# Shaping a minibinder against a CopG family regulator

A glutamate lies amid the leucines and isoleucine of one helical surface on a CopG family transcriptional regulator from a Euryarchaeota archaeon. This mixture of charged and nonpolar side chains is the site addressed by a 65-residue minibinder.

Target sequence: MATKKGNRTEHENPTFRLDISILDAIRRDSADEGLSANNLANRQLERYTEWDRLESKFGFMTLRDRMFRDMLARVSPDDLAALGREQGPIEATEYMLLRWKAISLPNFVRFVKNYAKFATQFELQHHVGEEHELVLVHSLGENWSVYLEAFMLAALERVFGIEAGSERTDESVVLTFPDVGVPASQGAE

Starting binder: GSRPFIVPVEVPKDIVREAAKRLIKRLEESDIEDDPELQEKLEELKELLDDVNQGKTYYMVKEEE

Structure prediction before any mutation:
Amino acid sequence: MATKKGNRTEHENPTFRLDISILDAIRRDSADEGLSANNLANRQLERYTEWDRLESKFGFMTLRDRMFRDMLARVSPDDLAALGREQGPIEATEYMLLRWKAISLPNFVRFVKNYAKFATQFELQHHVGEEHELVLVHSLGENWSVYLEAFMLAALERVFGIEAGSERTDESVVLTFPDVGVPASQGAE
Amino acid sequence: GSRPFIVPVEVPKDIVREAAKRLIKRLEESDIEDDPELQEKLEELKELLDDVNQGKTYYMVKEEE
Repeated sequence: MATKKGNRTEHENPTFRLDISILDAIRRDSADEGLSANNLANRQLERYTEWDRLESKFGFMTLRDRMFRDMLARVSPDDLAALGREQGPIEATEYMLLRWKAISLPNFVRFVKNYAKFATQFELQHHVGEEHELVLVHSLGENWSVYLEAFMLAALERVFGIEAGSERTDESVVLTFPDVGVPASQGAE
Repeated sequence: GSRPFIVPVEVPKDIVREAAKRLIKRLEESDIEDDPELQEKLEELKELLDDVNQGKTYYMVKEEE
């Protein structure tokens, strides 16, 4: 029996038997972050269910940020912009098809949130007013901002037909685009 | 899939084709023998790719989330 949508925000208190060394690490780290041990553990389990269990199928790997930043610095900004424009529409669509069976603007936002939350390539602030505002903050240098901007703008334009506004700094990209309503003009072509 | 209830927006066929091809390749190269959900996803992607290659139109699906 499937749980019905709209009345869920359910929690259970399962019992896990864990190695003491794991528990000690969780307790120490949660205290250092000002979190409960339960909160930290739940956050890590969410990472597993939403990301790690599929990591190899998405082609992700772990790199040191210093090495990645140095490699990026050796590539021309024009080449990074071109790569971002090429990859953005395809990678965003690939992720949405794999995870949610649907291509939609809300799922695009979920995709960006998942990248920020689990891949740690940037931190995300998402503000919704009359328009969406996504603020992507990172420490990987201007060339990463160039790539990210091109990636996101191309995805929004080519998949959704949305011309987003953008502002870029050495360590941030700000995107602005219409609210999550469905753009009416794209389906008639 | 789910049917849309709001104005459909066509997703460009070249983007859908390339995304589906890449996912199919990754799933076929993966050990998904014990994962019925991913096995079903693989078959759905193959059907999607066949439909796109035959010129069928795909539309965005609105989500309320």

Each round makes substitutions in the working design, the highest-ranked binder so far, and is compared with it. All structures are computed, and all outcomes come from evaluating the modelled interface rather than from measurement.

## Round 1: I6D

I6D leaves the ranking essentially unchanged. Ile6, in the binder's N-terminal loop, rests against target Val182, while aspartate finds no lasting partner. That hydrophobic contact appears dispensable, and the starting binder remains the working design.

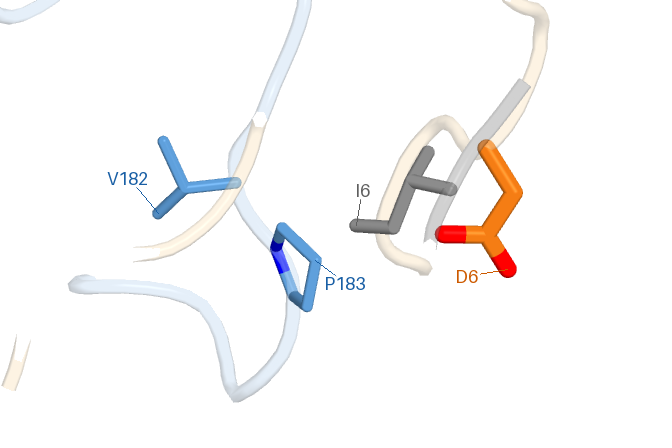
I6D beside target Val182 and Pro183, with the old side chain gray, the new one orange and target residues blue. Only one of the repeated predictions is pictured each time, with dashes for its possible hydrogen bonds; the discussion ignores those that don't recur across predictions.

## Round 2: L23F/E63K

L23F/E63K performs about as well as the working design and is not kept. In binder helix 1, Phe23 preserves leucine's contacts with target Glu94, Leu97 and Leu98 and also reaches Phe58. Lys63 gives up the loop's contact with target Pro106. As the pose shifts, binder Phe5 meets target Leu97 and Lys101, while binder Leu48 leaves Leu97, so gains and losses may cancel.

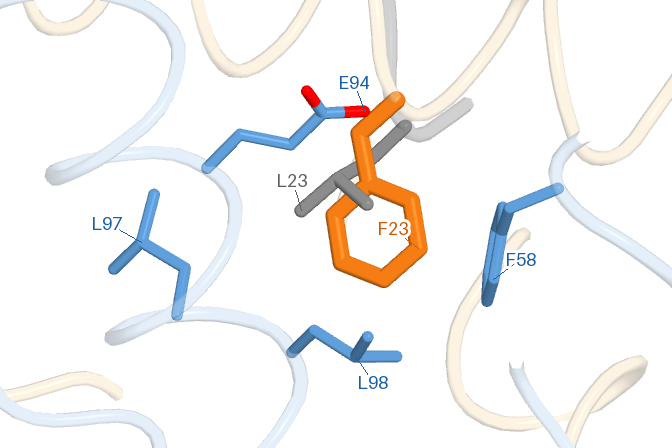
L23F among target Phe58, Glu94, Leu97 and Leu98.

## Round 3: P8E

P8E makes no appreciable difference and is set aside. Binder Pro8 only grazes target Gly187, and the glutamate replacing it in this loop makes no persistent contact, so little is at stake.

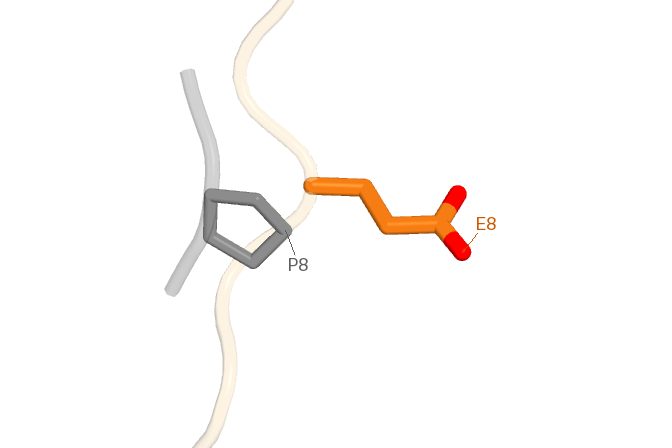
P8E, with no target residue near enough to draw.

## Round 4: E63L

With E63L, the ranking holds level, and Glu63 stays. The pose shifts, and leucine does not maintain the glutamate's contact with target Pro106. As in round 2, the binder seems able to do without it.

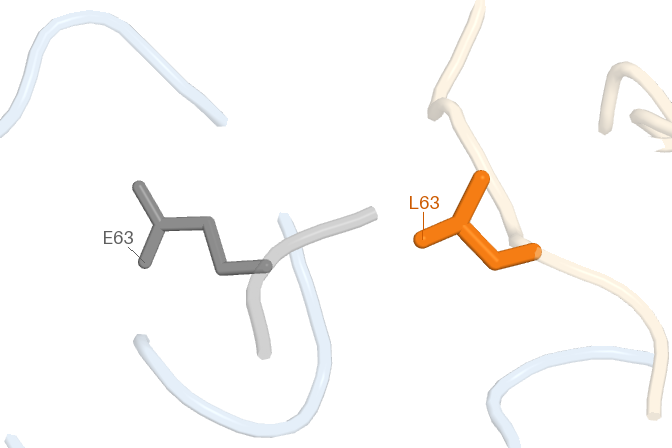
E63L, with the old binder overlaid on the new pose and no target residue close enough to show.

## Round 5: A19I

A19I ranks far lower and is rejected. Ala19, on binder helix 1, lies against target Thr93 and Glu94; with isoleucine there, no reliable complex is predicted. A methyl group lets helices approach closely, and the larger, branched side chain probably cannot fit between them.

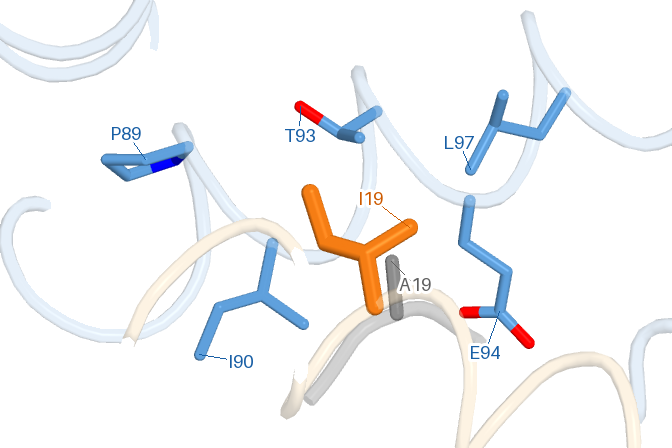
A19I laid onto the earlier design's pose, near target Ile90, Thr93, Glu94 and Leu97.

## Round 6: I15S/V61F

I15S/V61F underperforms severely in silico and is dropped. Ile15 of binder helix 1 nestles among target Pro89, Thr93, Arg158 and Val159. Binder Val61 touches target Ala102 and shares a backbone hydrogen bond with Ile103. The variant's placement is too uncertain to interpret. Small, polar serine may leave a hydrophobic hollow unfilled, but phenylalanine could also disturb the loop.

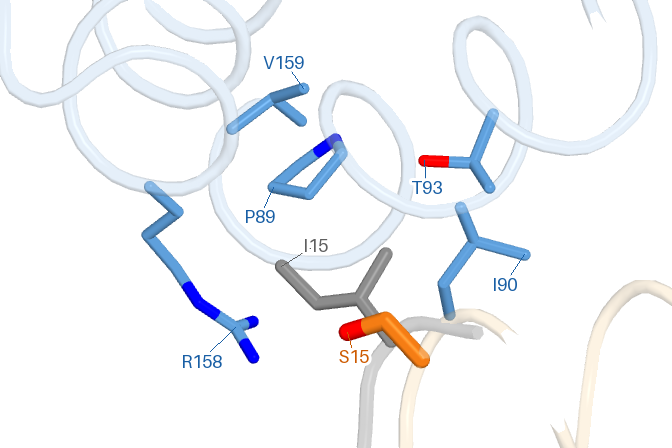
I15S near target Pro89, Thr93, Arg158 and Val159.

## Round 7: L23K

L23K is expected to hurt greatly, so it is discarded. Leucine's contacts with target Glu94, Leu97 and Leu98 give way to a model with no dependable binding position. Although Glu94 offers an opposite charge, burying lysine beside the target's leucines probably costs more than a salt bridge could repay.

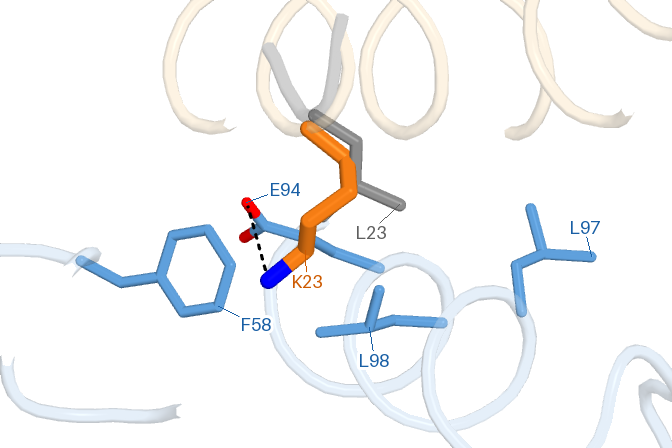
L23K with target Phe58, Glu94, Leu97 and Leu98.

## Round 8: A19E/R22K

A19E/R22K ranks much lower and is not adopted. Glu19 touches target Ile90, Thr93 and Glu94, placing negative charges close together. Binder Arg22 hydrogen-bonds to target Gln87 and forms a salt bridge with Glu94, whereas Lys22 merely brushes Ile90. The pose moves, also breaking the salt bridge from binder Asp14 to target Arg158. Either substitution could be responsible.

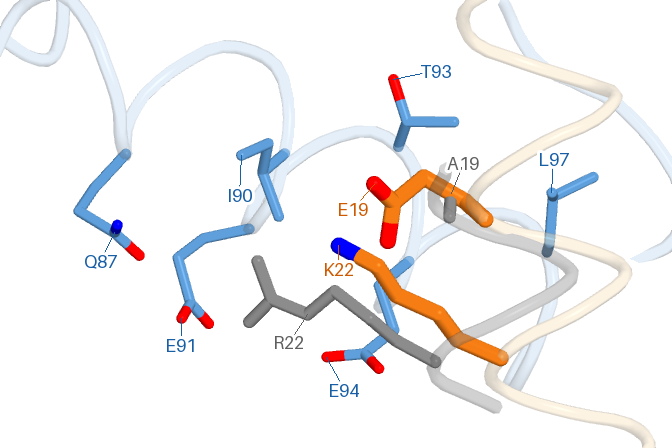
A19E/R22K facing target Gln87, Ile90, Thr93 and Glu94.

## Round 9: I6L

I6L is expected neither to help nor to hurt, and is left behind. Like aspartate before it, leucine loses the contact with target Val182, suggesting that this side chain contributes little whether greasy or charged.

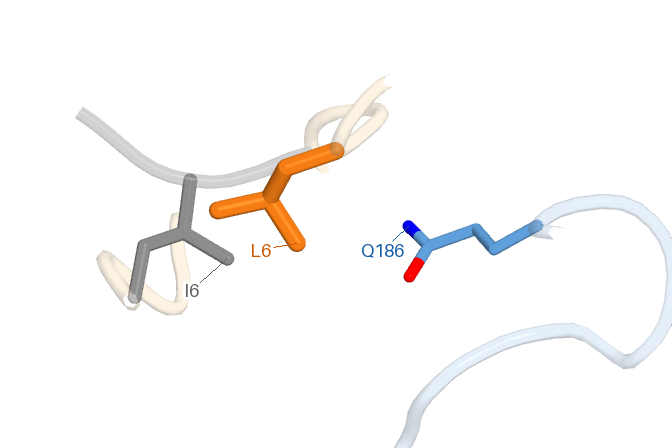
I6L near target Gln186, with the old binder overlaid on the new pose.

## Round 10: D14P/A19R

D14P/A19R falls far down the ranking and is rejected. No trustworthy pose emerges. Proline removes the charge that pairs with target Arg158 and may distort binder helix 1, while arginine adds bulk where Ala19 meets target Thr93 and Glu94. Their effects cannot be separated.

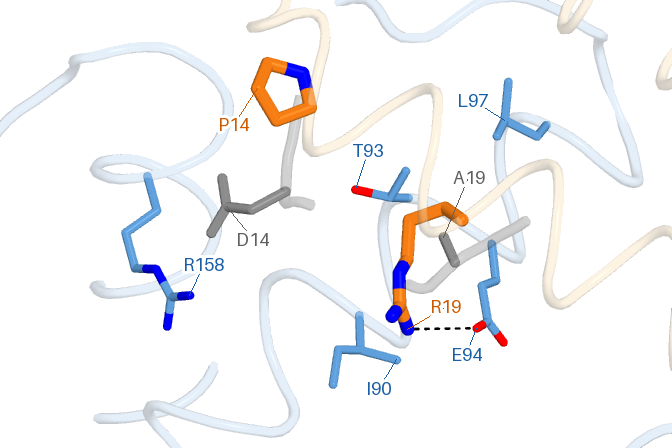
D14P/A19R with target Thr93, Glu94 and Arg158.

## Round 11: I6D/L23A

I6D/L23A outperforms the working design in silico and replaces it. Asp6 again loses target Val182, and Ala23 retains only Leu98 from leucine's contacts. The pose shifts: binder Leu27 reaches target Leu98, and binder Ser30 and Lys41 hydrogen-bond to the backbones of target Lys57 and Trp100, respectively. The salt bridge from binder Arg22 to target Glu94 disappears.

Since I6D alone was neutral, L23A is the likelier cause, although it is never tested by itself. A smaller side chain may let neighboring residues settle against the target.

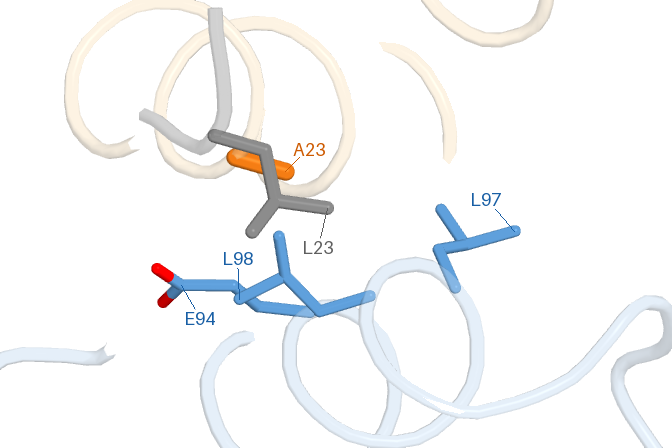
L23A beside target Glu94, Leu97 and Leu98.

## Round 12: E64D

E64D ranks level with the new working design and is not retained. The shorter acid, near the binder's C-terminus, loses target Pro106. A hydrogen bond from binder Arg26 to the backbone of target Phe58 also goes, at no evident cost.

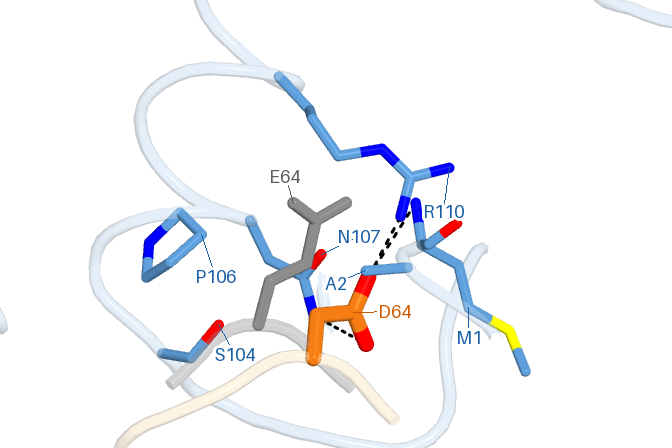
E64D near target Ser104, Pro106, Asn107 and Arg110.

## Round 13: A19K/R22Q

In silico, A19K/R22Q underperforms by a wide margin, and it is abandoned. Ala19 had fitted against target Thr93 and Glu94, and Arg22 against Gln87, Ile90 and Glu94; the variant cannot be placed with confidence. Crowding at position 19 would again explain the result, though Gln22 may contribute.

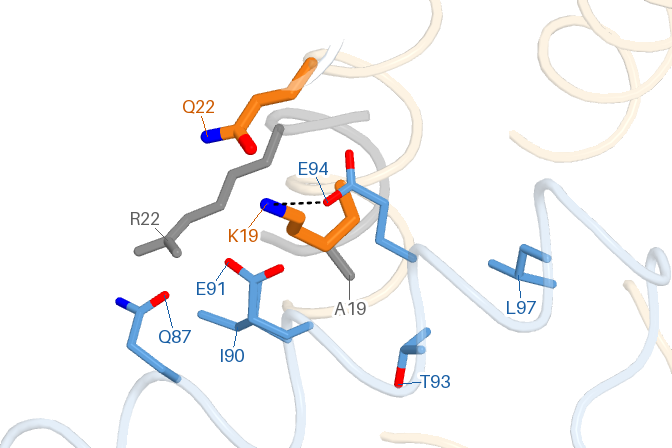
A19K/R22Q opposite target Gln87, Ile90, Thr93 and Glu94.

## Round 14: A23D

A23D ranks lower, so alanine stays. Aspartate still touches target Leu98 but brings its negative charge close to Glu94. In the shifted pose, binder Lys41 loses its hydrogen bond to target Trp100, and binder Leu45 leaves target Leu97. Together with L23K, this suggests that position 23 accepts neither charge comfortably.

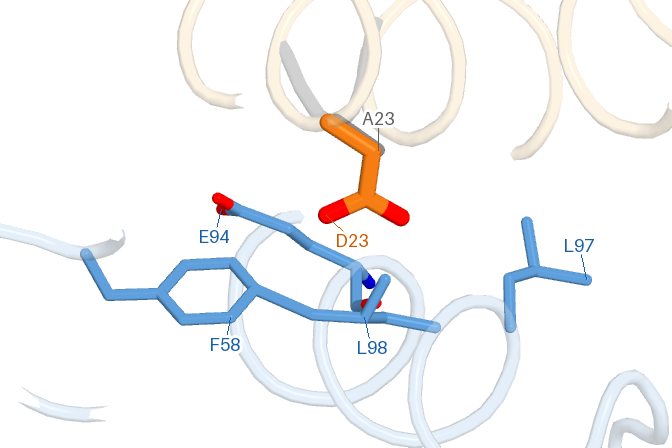
A23D among target Phe58, Glu94, Leu97 and Leu98.

## Round 15: E64F

The ranking barely moves with E64F, which is not kept. Phenylalanine touches target Pro106, as glutamate does. An aromatic ring apparently offers no advantage at this peripheral position.

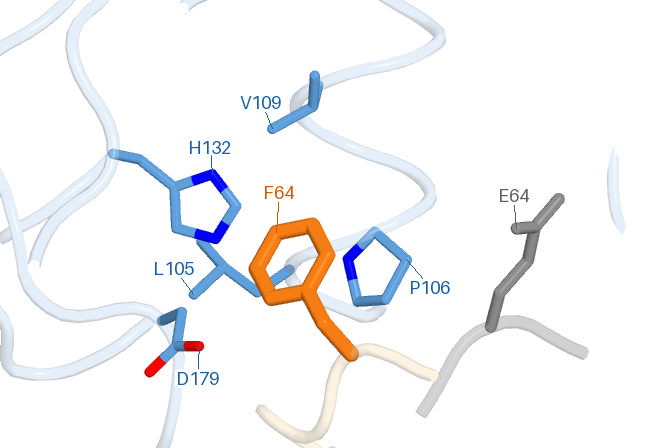
E64F near target Leu105, Pro106 and Val109, with the old binder overlaid on the new pose.

## Round 16: M60K

M60K ranks higher and joins the working design. Met60, in the binder's C-terminal loop, contacts target Phe160, whereas lysine has no stable partner. The pose shifts, and binder Val11 and Tyr58 release target Ile103. Binder Phe5 now lies against target Leu97 and Lys101, and Asp6 forms a backbone hydrogen bond with Lys101.

The lysine's own contacts do not explain the gain. Exchanging a hydrophobic residue for one that prefers water may favor an arrangement in which the N-terminal loop engages the target.

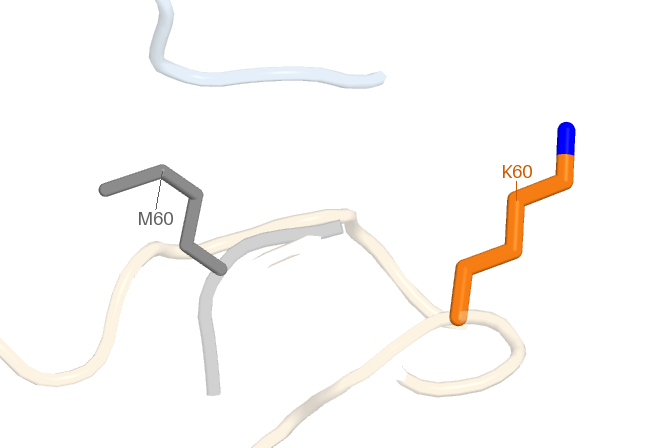
M60K, with the old binder overlaid on the new pose and no target residue within drawing range.

## Round 17: R22Q/D35A

R22Q/D35A is expected to hurt and is not carried forward. Gln22 keeps target Glu94 but loses arginine's hydrogen bond to Gln87 and contact with Ile90. Ala35 forfeits only a faint loop contact with target Lys57. The shifted pose adds a salt bridge between binder Glu37 and target Arg53, evidently without compensating. Glutamine's shorter reach is the likelier explanation, though neither substitution is isolated.

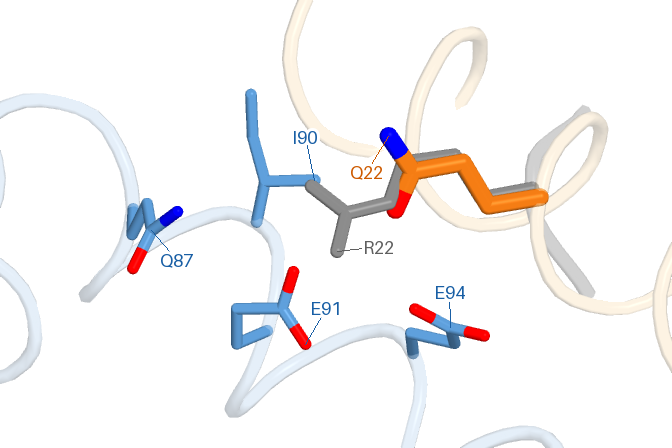
R22Q near target Gln87, Ile90 and Glu94.

## The final design: I6D/L23A/M60K

The best design overall carries I6D/L23A/M60K. It ranks far higher than the starting binder, and its interface is predicted with confidence.

Final binder: GSRPFDVPVEVPKDIVREAAKRAIKRLEESDIEDDPELQEKLEELKELLDDVNQGKTYYKVKEEE

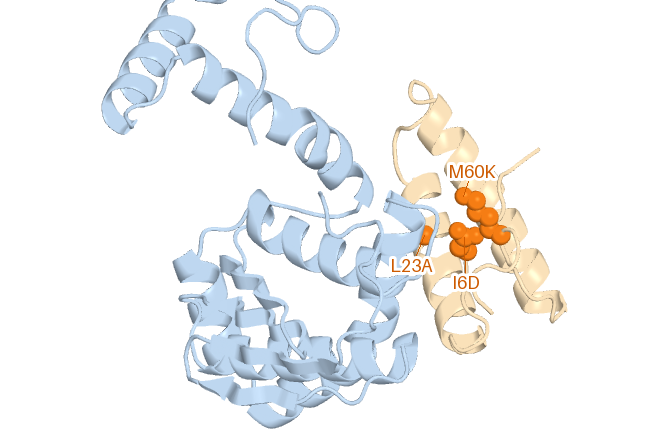
The final complex, with the target pale blue, the binder pale orange and the substituted side chains as orange spheres.

## What this target wants from a binder

The predictions favor a helix fitted closely along the target surface from Gln87 to Leu98. Binder position 19 suits alanine, opposite target Thr93 and Glu94; every variant with a larger residue there ranks far lower. Position 23 favors a nonpolar side chain: leucine and phenylalanine are tolerated, but alanine, with binder Leu27 also reaching target Leu98, accompanies the higher ranking.

Binder Ile15 supplies hydrophobic bulk against target Pro89 and Val159, Asp14 pairs with target Arg158, and Arg22 reaches target Gln87 and Ile90. All are worth preserving, although they were changed only alongside other residues.

On binder helix 2, the models place Leu45 and Leu48 against target Leu97, Lys41 at the backbone of target Leu97 and Trp100, and Glu44 in a salt bridge with target Lys101. These positions were not varied. The N-terminal loop follows target Lys101 to Ile103, using Phe5 and the backbone of Asp6, and position 60 favors lysine over methionine. Substitutions tried at binder positions 6, 8, 63 and 64 matter little on their own.

Above all, the predictions favor avoiding bulk at position 19, charge at position 23, and acidic side chains pressed against target Glu94.